Side-chain swaps in a minibinder against a bacterial serine hydrolase family protein

The target is a bacterial serine hydrolase family protein: MAQIYVVHGYTASPDENWFPWIQEYADQQKASLKVLRLDPSPTPTLEVWKRQMDEQVDEIDENTIFIAHSLGCIATLHFLTKKLKTQKIKQVVLVAGFNGRLGRLDEVNPFIDACKIDFDLLKRQIAHRVVIYSAGDDRVLPKFSLEQARSLDAKAIEAQHQGHFIDSQGCTELVEVWQAILPHIIVE

The starting minibinder is: VEFYTDDSPEGKAIFRAQAKAYIEEELESHPQYDGIRDDVHPEEMVNEELRAMLRYIERMNAKAASQ

Folding the sequences together gives this model.
């Protein structure tokens, strides 16, 4: 049985953007999905978010899926670098992610700089790696998400959405994420 | 602006030169890009990244023109 964790980004919460929508779709498929609550998201620190992820992520196995958005992507890669030394998971789906500083939003640079990612380990221990990005992303330039895809040898999908995947830009559903995970949540 | 589309090594090299010049000129010429200019280094980008930046610029230029 697949266990799905969703990791939101800077200033966000589980009640925003496409997170309620993906929860509803998972519920309809009787798939276990938990949107992590990471606080305080307007003033995030990696130490606090890492502890909260440890508290909310109960089990990891070869059927586990992680979905992440924006700052949540690098936080998730940091978390998995620590967790997957001997464990394998099914999939990671990274929406509008980045590997390093953005040249804007300098307030999150300490968080970014603290992340340590072992890309070679993650490529070995994660069976399916997907990056989703928007050509019109005005918060995370498309090149940053494509750089993350290249670092992970991940499948890169350009979404139809033309912003940063937030509800204020009209993104309350994200079919590309559902399509990416659907083949992996039907386990017999 | 027309960009070379041949997949040969020579065609890819022509595309890279065209895309680099266009991106650099657009980022320098328009104030809306002042906040990102120092973060975009076309000489370090692979062709897929260059194409994504071309689409980004097209969208942002169109948005600016509609205001």
């Amino acid at each position: 049985m697949a266990q799905i964790y969703v990791v939101h980004g800077y200033t966000a919460s589980p009640d925003e953007n496409w997170f309620p929508w993906i929860q509803e779709y998972a519920d309809q498929q009787k798939a276990s999905l938990k949107v992590l609550r990471l606080d305080p998201s307007p003033t995030p620190t990696l130490e606090v978010w890492k502890r909260q992820m440890d508290e909310q992520v109960d089990e990891i196995d070869e059927n586990t899926i992680f979905i992440a958005h924006s700052l949540g992507c690098i936080a998730t890669l940091h978390f998995l670098t620590k967790k997957l030394k001997t464990q394998k998971i099914k999939q990671v789906v990274l929406v509008a992610g980045f590997n390093g500083r953005l040249g804007r939003l300098d307030e999150v640079n300490p968080f970014i700089d603290a992340c340590k990612i072992d890309f070679d380990l993650l490529k070995r221990q994660i069976a399916h790696r997907v990056v989703i990005y928007s050509a019109g992303d005005d918060r995370v330039l498309p090149k940053f998400s494509l750089e993350q895809a290249r670092s992970l040898d991940a499948k890169a999908i350009e979404a139809q959405h033309q912003g940063h995947f937030i509800d204020s830009q009209g993104c309350t559903e994200l079919v590309e994420v559902w399509q990416a995970i659907l083949p992996h949540i039907i386990v017999e | 602006v027309e960009f070379y589309t041949d997949d040969s090594p020579e065609g890819k090299a022509i595309f890279r030169a065209q895309a680099k010049a266009y991106i650099e000129e657009e980022l320098e010429s328009h104030p809306q890009y002042d906040g990102i200019r120092d973060d975009v280094h076309p000489e370090e980008m692979v062709n897929e990244e260059l194409r994504a930046m071309l689409r980004y610029i097209e969208r942002m230029n169109a948005k600016a023109a509609s205001q």

Every structure and every effect described here is a computer prediction, not a measurement.

1. Q: The binder's Y56, on helix 2, rests against target A135, G136, L141 and P142. What does Y56Q do?
A: It is predicted to weaken binding greatly, and the mutant cannot be placed reliably on the target. Glutamine probably lacks the broad, nonpolar face that a ring offers this patch.

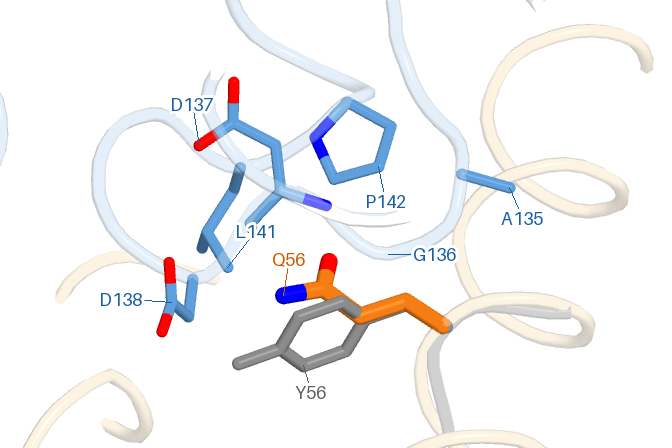
Y56Q on the earlier pose, with the old side chain in gray, the new one in orange and target residues, including G136, L141 and P142, in blue. Dashes in these pictures mark polar contacts in a single prediction; only those that persist from model to model count as bonds in the text.

2. Q: Binder R59, also on helix 2, touches target Q162 and hydrogen-bonds to its backbone. How does R59E fare?
A: Predicted binding weakens, and no dependable pose emerges. Glutamate cannot donate that hydrogen bond, and its charge may be unwelcome near target E158.

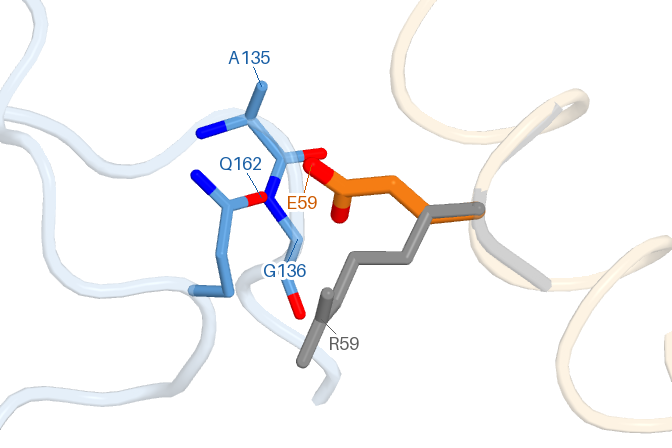
R59E on the earlier pose, beside target A135, G136 and Q162.

3. Q: On helix 2, binder E49 touches target K143 and L146 and forms a salt bridge with R150, while lying near the like-charged E147. What follows from E49I?
A: A large loss of binding is predicted, with the binder's placement left uncertain. Losing the salt bridge likely costs more than escaping E147 saves.

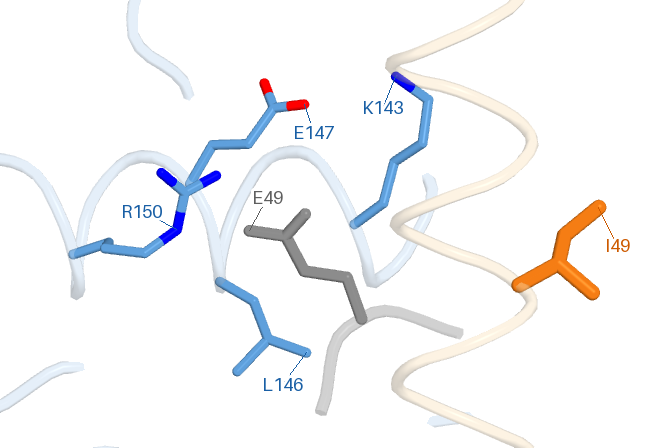
E49I on the earlier pose, with target K143, L146, E147 and R150.

4. Q: P31 sits in a binder loop and makes no steady contact with the target. What is the effect of P31G?
A: The swap is predicted to weaken binding sharply and yields no trustworthy pose. Contacts do not explain this, though trading rigid proline for flexible glycine may loosen the loop.

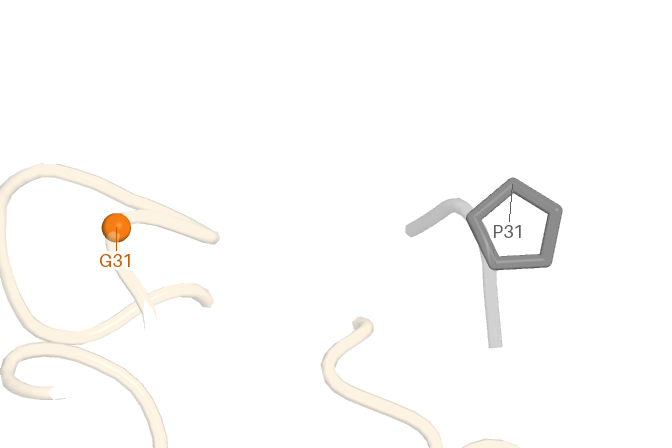
P31G on the earlier pose, with no target residue near enough to draw.

5. Q: Binder Y56 lies on target A135, G136, L141 and P142. What happens when Y56F removes its hydroxyl?
A: Predicted binding strengthens greatly, making this mutant the best design so far. F56 keeps those contacts and adds target D137 and D138, while binder M53 now reaches target L141. Without a polar tip to accommodate, the ring probably settles more closely against the target loop.

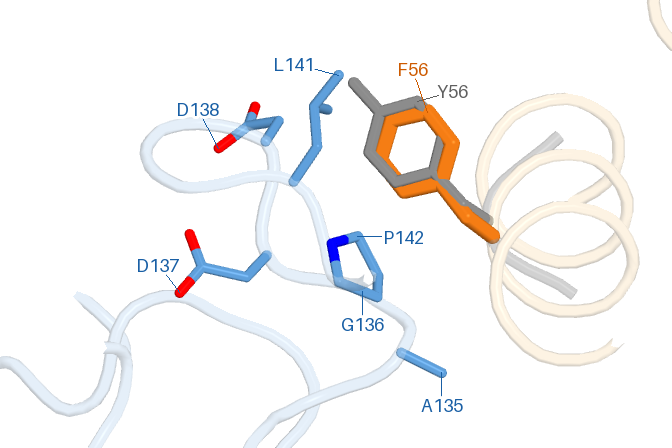
Y56F among target A135, G136, D137, D138, L141 and P142.

6. Q: With F56 in place, M53 on the binder's helix 2 touches target L141 and K143. How does M53L compare?
A: It is predicted to weaken binding severely, and its contacts cannot be assigned with confidence. Both residues are hydrophobic, so shape is the likely cause: branched leucine may not fit where slender methionine does.

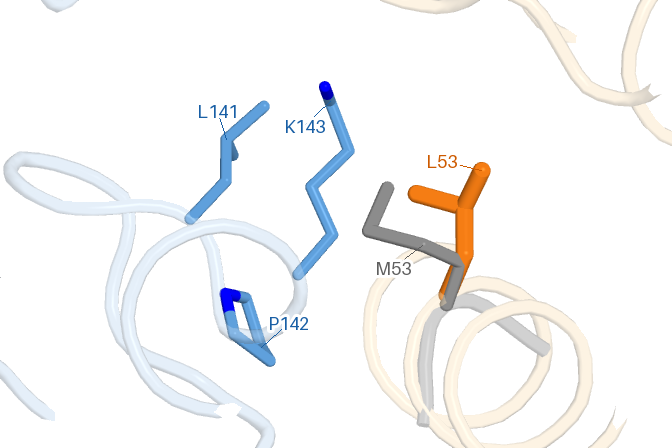
M53L next to target L141, P142 and K143.

7. Q: In the best design so far, binder R59 touches target A135, hydrogen-bonds to Q162 and forms a salt bridge with E158. What does R59L bring?
A: The swap is predicted to strengthen binding and is carried forward with Y56F. L59 lies against target A135 and Q162 without the polar bonds. Binder R55 loses a hydrogen bond to target Y133 and gains contact with target A135, which F56 no longer touches. Compact nonpolar packing seems to suit this spot better than a long, charged side chain.

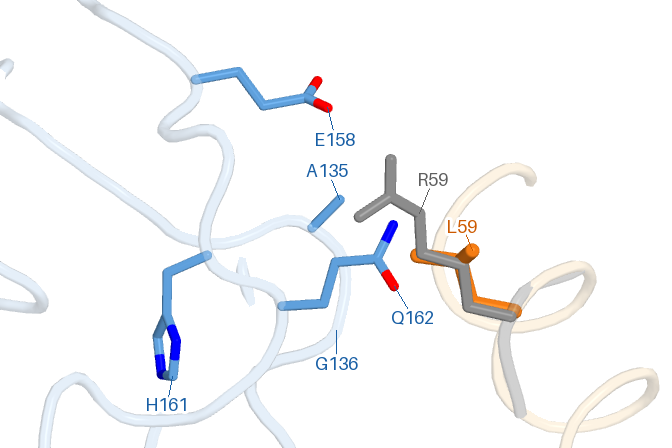
R59L near target A135, G136, E158, H161 and Q162.

8. Q: Binder L59 now leans on target A135 and Q162. What comes of L59E?
A: Much weaker binding is predicted, with no reliable pose. Glutamate probably gives up leucine's nonpolar packing while bringing a negative charge toward target E158.

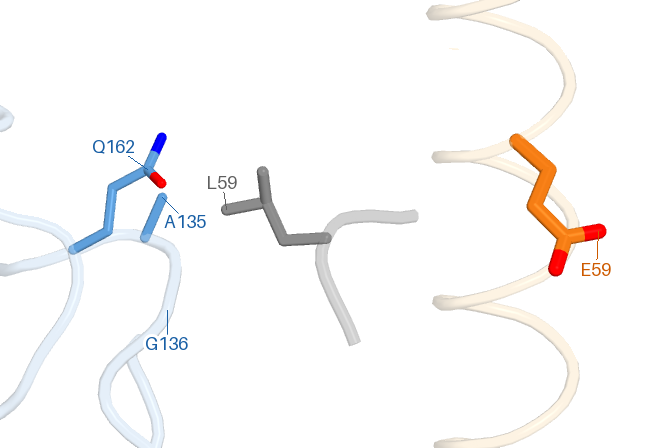
L59E on the earlier pose, facing target A135, G136 and Q162.

9. Q: D39, in a binder loop, touches target G103 and makes a backbone hydrogen bond to K143. What does the extra carbon of D39E do?
A: It is predicted to strengthen binding, so the best design so far becomes D39E+Y56F+R59L. E39 keeps the bond to target K143, touches L102, G103, R104 and F144, hydrogen-bonds to the backbone of G103 and R104, and forms a salt bridge with R104. The added length apparently brings the acid within reach of this target loop.

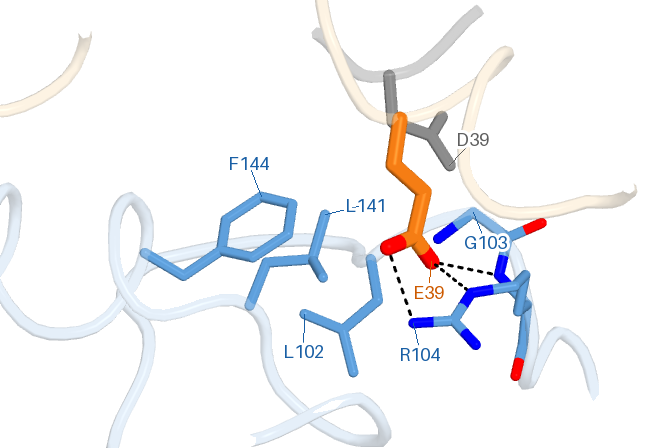
D39E with target L102, G103, R104, L141 and F144.

10. Q: Binder L59 still meets target A135 and Q162. How does L59E fare with E39 present?
A: Predicted binding again weakens greatly, and the pose is uncertain. The new bonds at binder position 39 do not seem to offset an acid at 59.

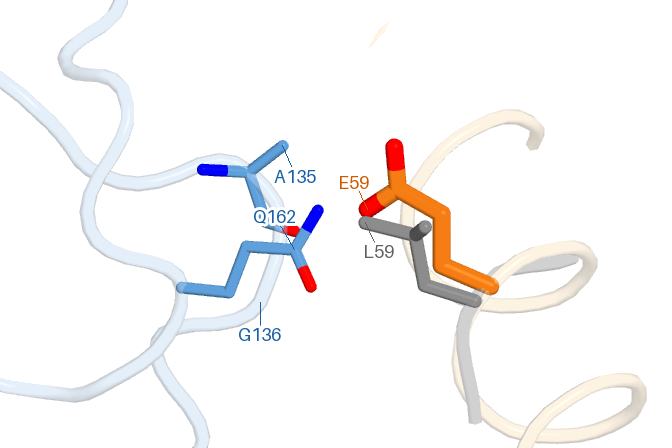
L59E overlaid on the earlier pose, by target A135, G136 and Q162.

11. Q: Binder F56 covers target G136, D137, D138, L141 and P142. What results from F56D?
A: The mutant is predicted to bind far more weakly and has no well-defined placement. Aspartate removes the ring and is probably repelled by target D137 and D138.

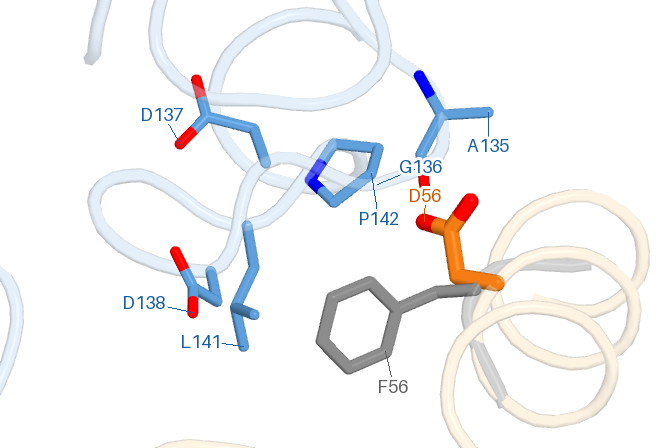
F56D on the earlier pose, with target G136, D137, D138, L141 and P142.

12. Q: Binder E49 now touches target K143 and E147 and pairs with R150. What if E49D shortens it?
A: Predicted binding is essentially unchanged, and the best design so far keeps E49. D49 no longer touches target E147 but retains K143 and the R150 salt bridge. Target R150 also gains a salt bridge with binder E48 and loses contact with binder V46. Charge appears to matter more than length here.

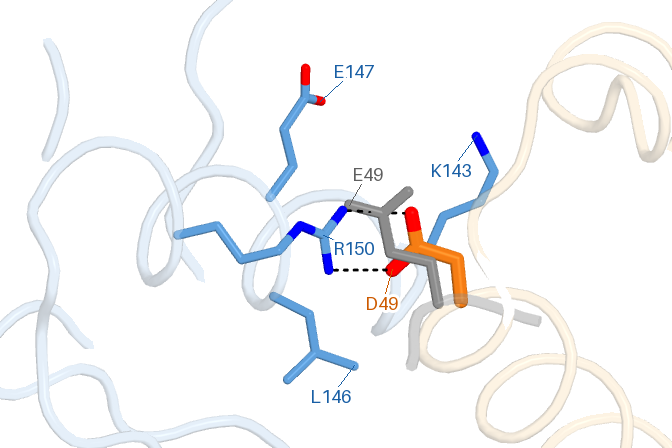
E49D beside target K143, L146, E147 and R150.

13. Q: Binder E39 bonds with target G103, R104 and K143 and touches L102 and F144. Where does E39L lead?
A: This swap is predicted to weaken binding greatly. L39 keeps the backbone bond to target K143 and touches G103 and L141, but the salt bridge and the other hydrogen bonds are gone, which likely explains the drop. Binder E49 also comes close to the like charge of target E147.

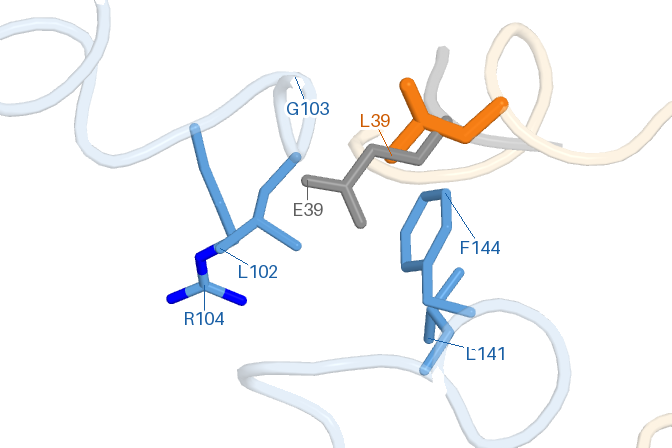
E39L near target L102, G103, R104, L141 and F144.

14. Q: Binder E49 sits against target K143 and E147, bridging to R150. What does reversing its charge with E49K do?
A: Predicted binding weakens steeply, and no credible pose is found. Repulsion from target K143 and R150 probably outweighs any attraction to E147.

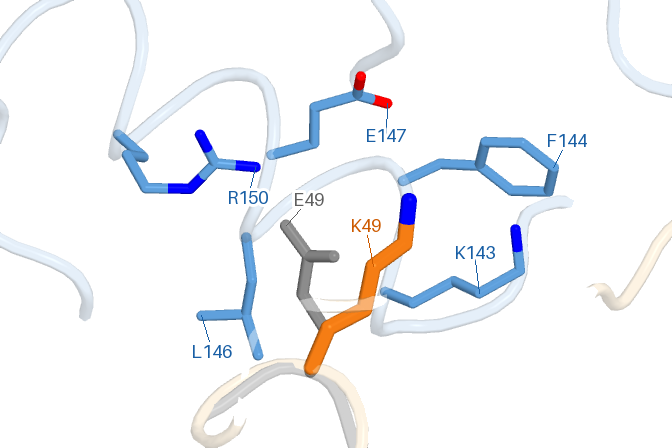
E49K on the earlier pose, among target K143, F144, L146, E147 and R150.

15. Q: V40, in a binder loop, rests on target K143. How does V40W turn out?
A: It is predicted to weaken binding. Despite its size, W40 only grazes target K143, which suggests that the bulky ring cannot use the space valine fills.

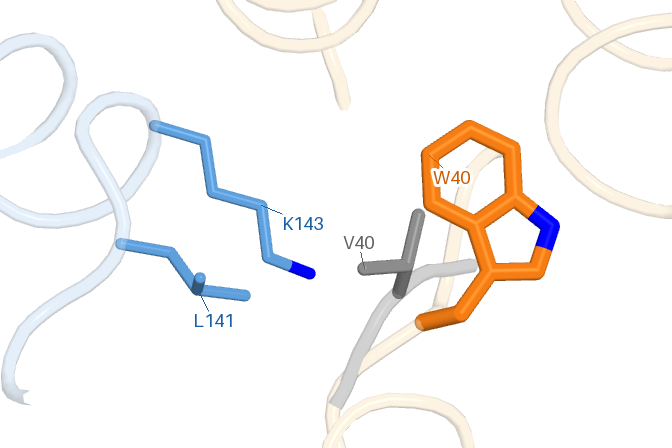
V40W alongside target L141 and K143.

16. Q: Binder E49 contacts target K143, E147 and R150. What is the effect of E49M, an uncharged side chain of similar length?
A: Binding is predicted to weaken greatly, with no reliable structure for the complex. Methionine cannot form the salt bridge with target R150, and since only aspartate is tolerated among the swaps tried here, the negative charge is probably what counts.

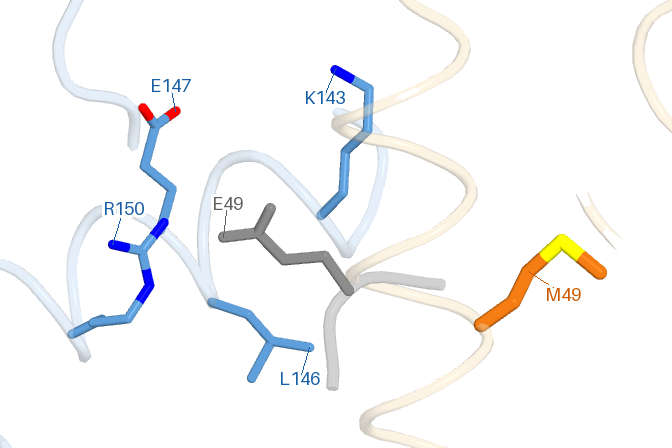
E49M on the earlier pose, next to target K143, L146, E147 and R150.

The best design overall is D39E+Y56F+R59L, which has a confidently modelled interface and is predicted to bind far more strongly than the start: VEFYTDDSPEGKAIFRAQAKAYIEEELESHPQYDGIRDEVHPEEMVNEELRAMLRFIELMNAKAASQ

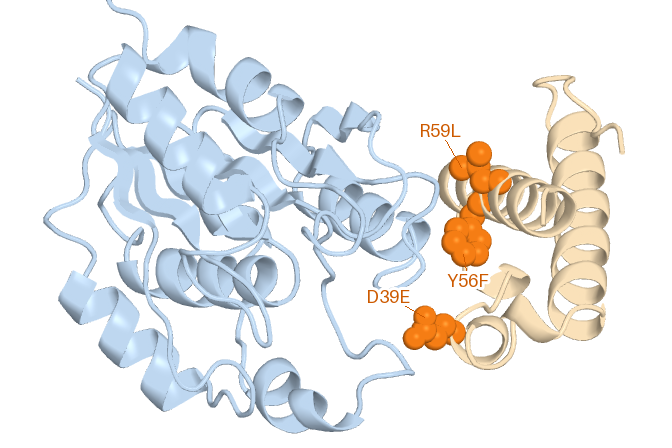
The whole final complex, with the target in pale blue, the binder in pale orange and the side chains of D39E+Y56F+R59L as orange spheres.

The predictions favor a binder that combines nonpolar packing along helix 2 with two well-placed acids. At binder position 56 they favor phenylalanine, lying on target G136, D137, D138, L141 and P142, well ahead of tyrosine, glutamine or aspartate. Position 53 does better with methionine than leucine against target L141 and K143. At position 59, facing target A135 and Q162, leucine leads, arginine follows and glutamate trails.

The two acids have different needs. Binder position 39 appears to need both the charge and the reach of glutamate to engage target R104 and the nearby backbone. Position 49 accepts either glutamate or aspartate opposite target R150.

For predicted binding, the changes to avoid are removing the ring at binder position 56, placing an acid at 59, removing the negative charge at 39 or 49, and putting tryptophan in place of the small V40. Binder P31 is also better kept than turned into glycine, even though it has no steady contact with the target.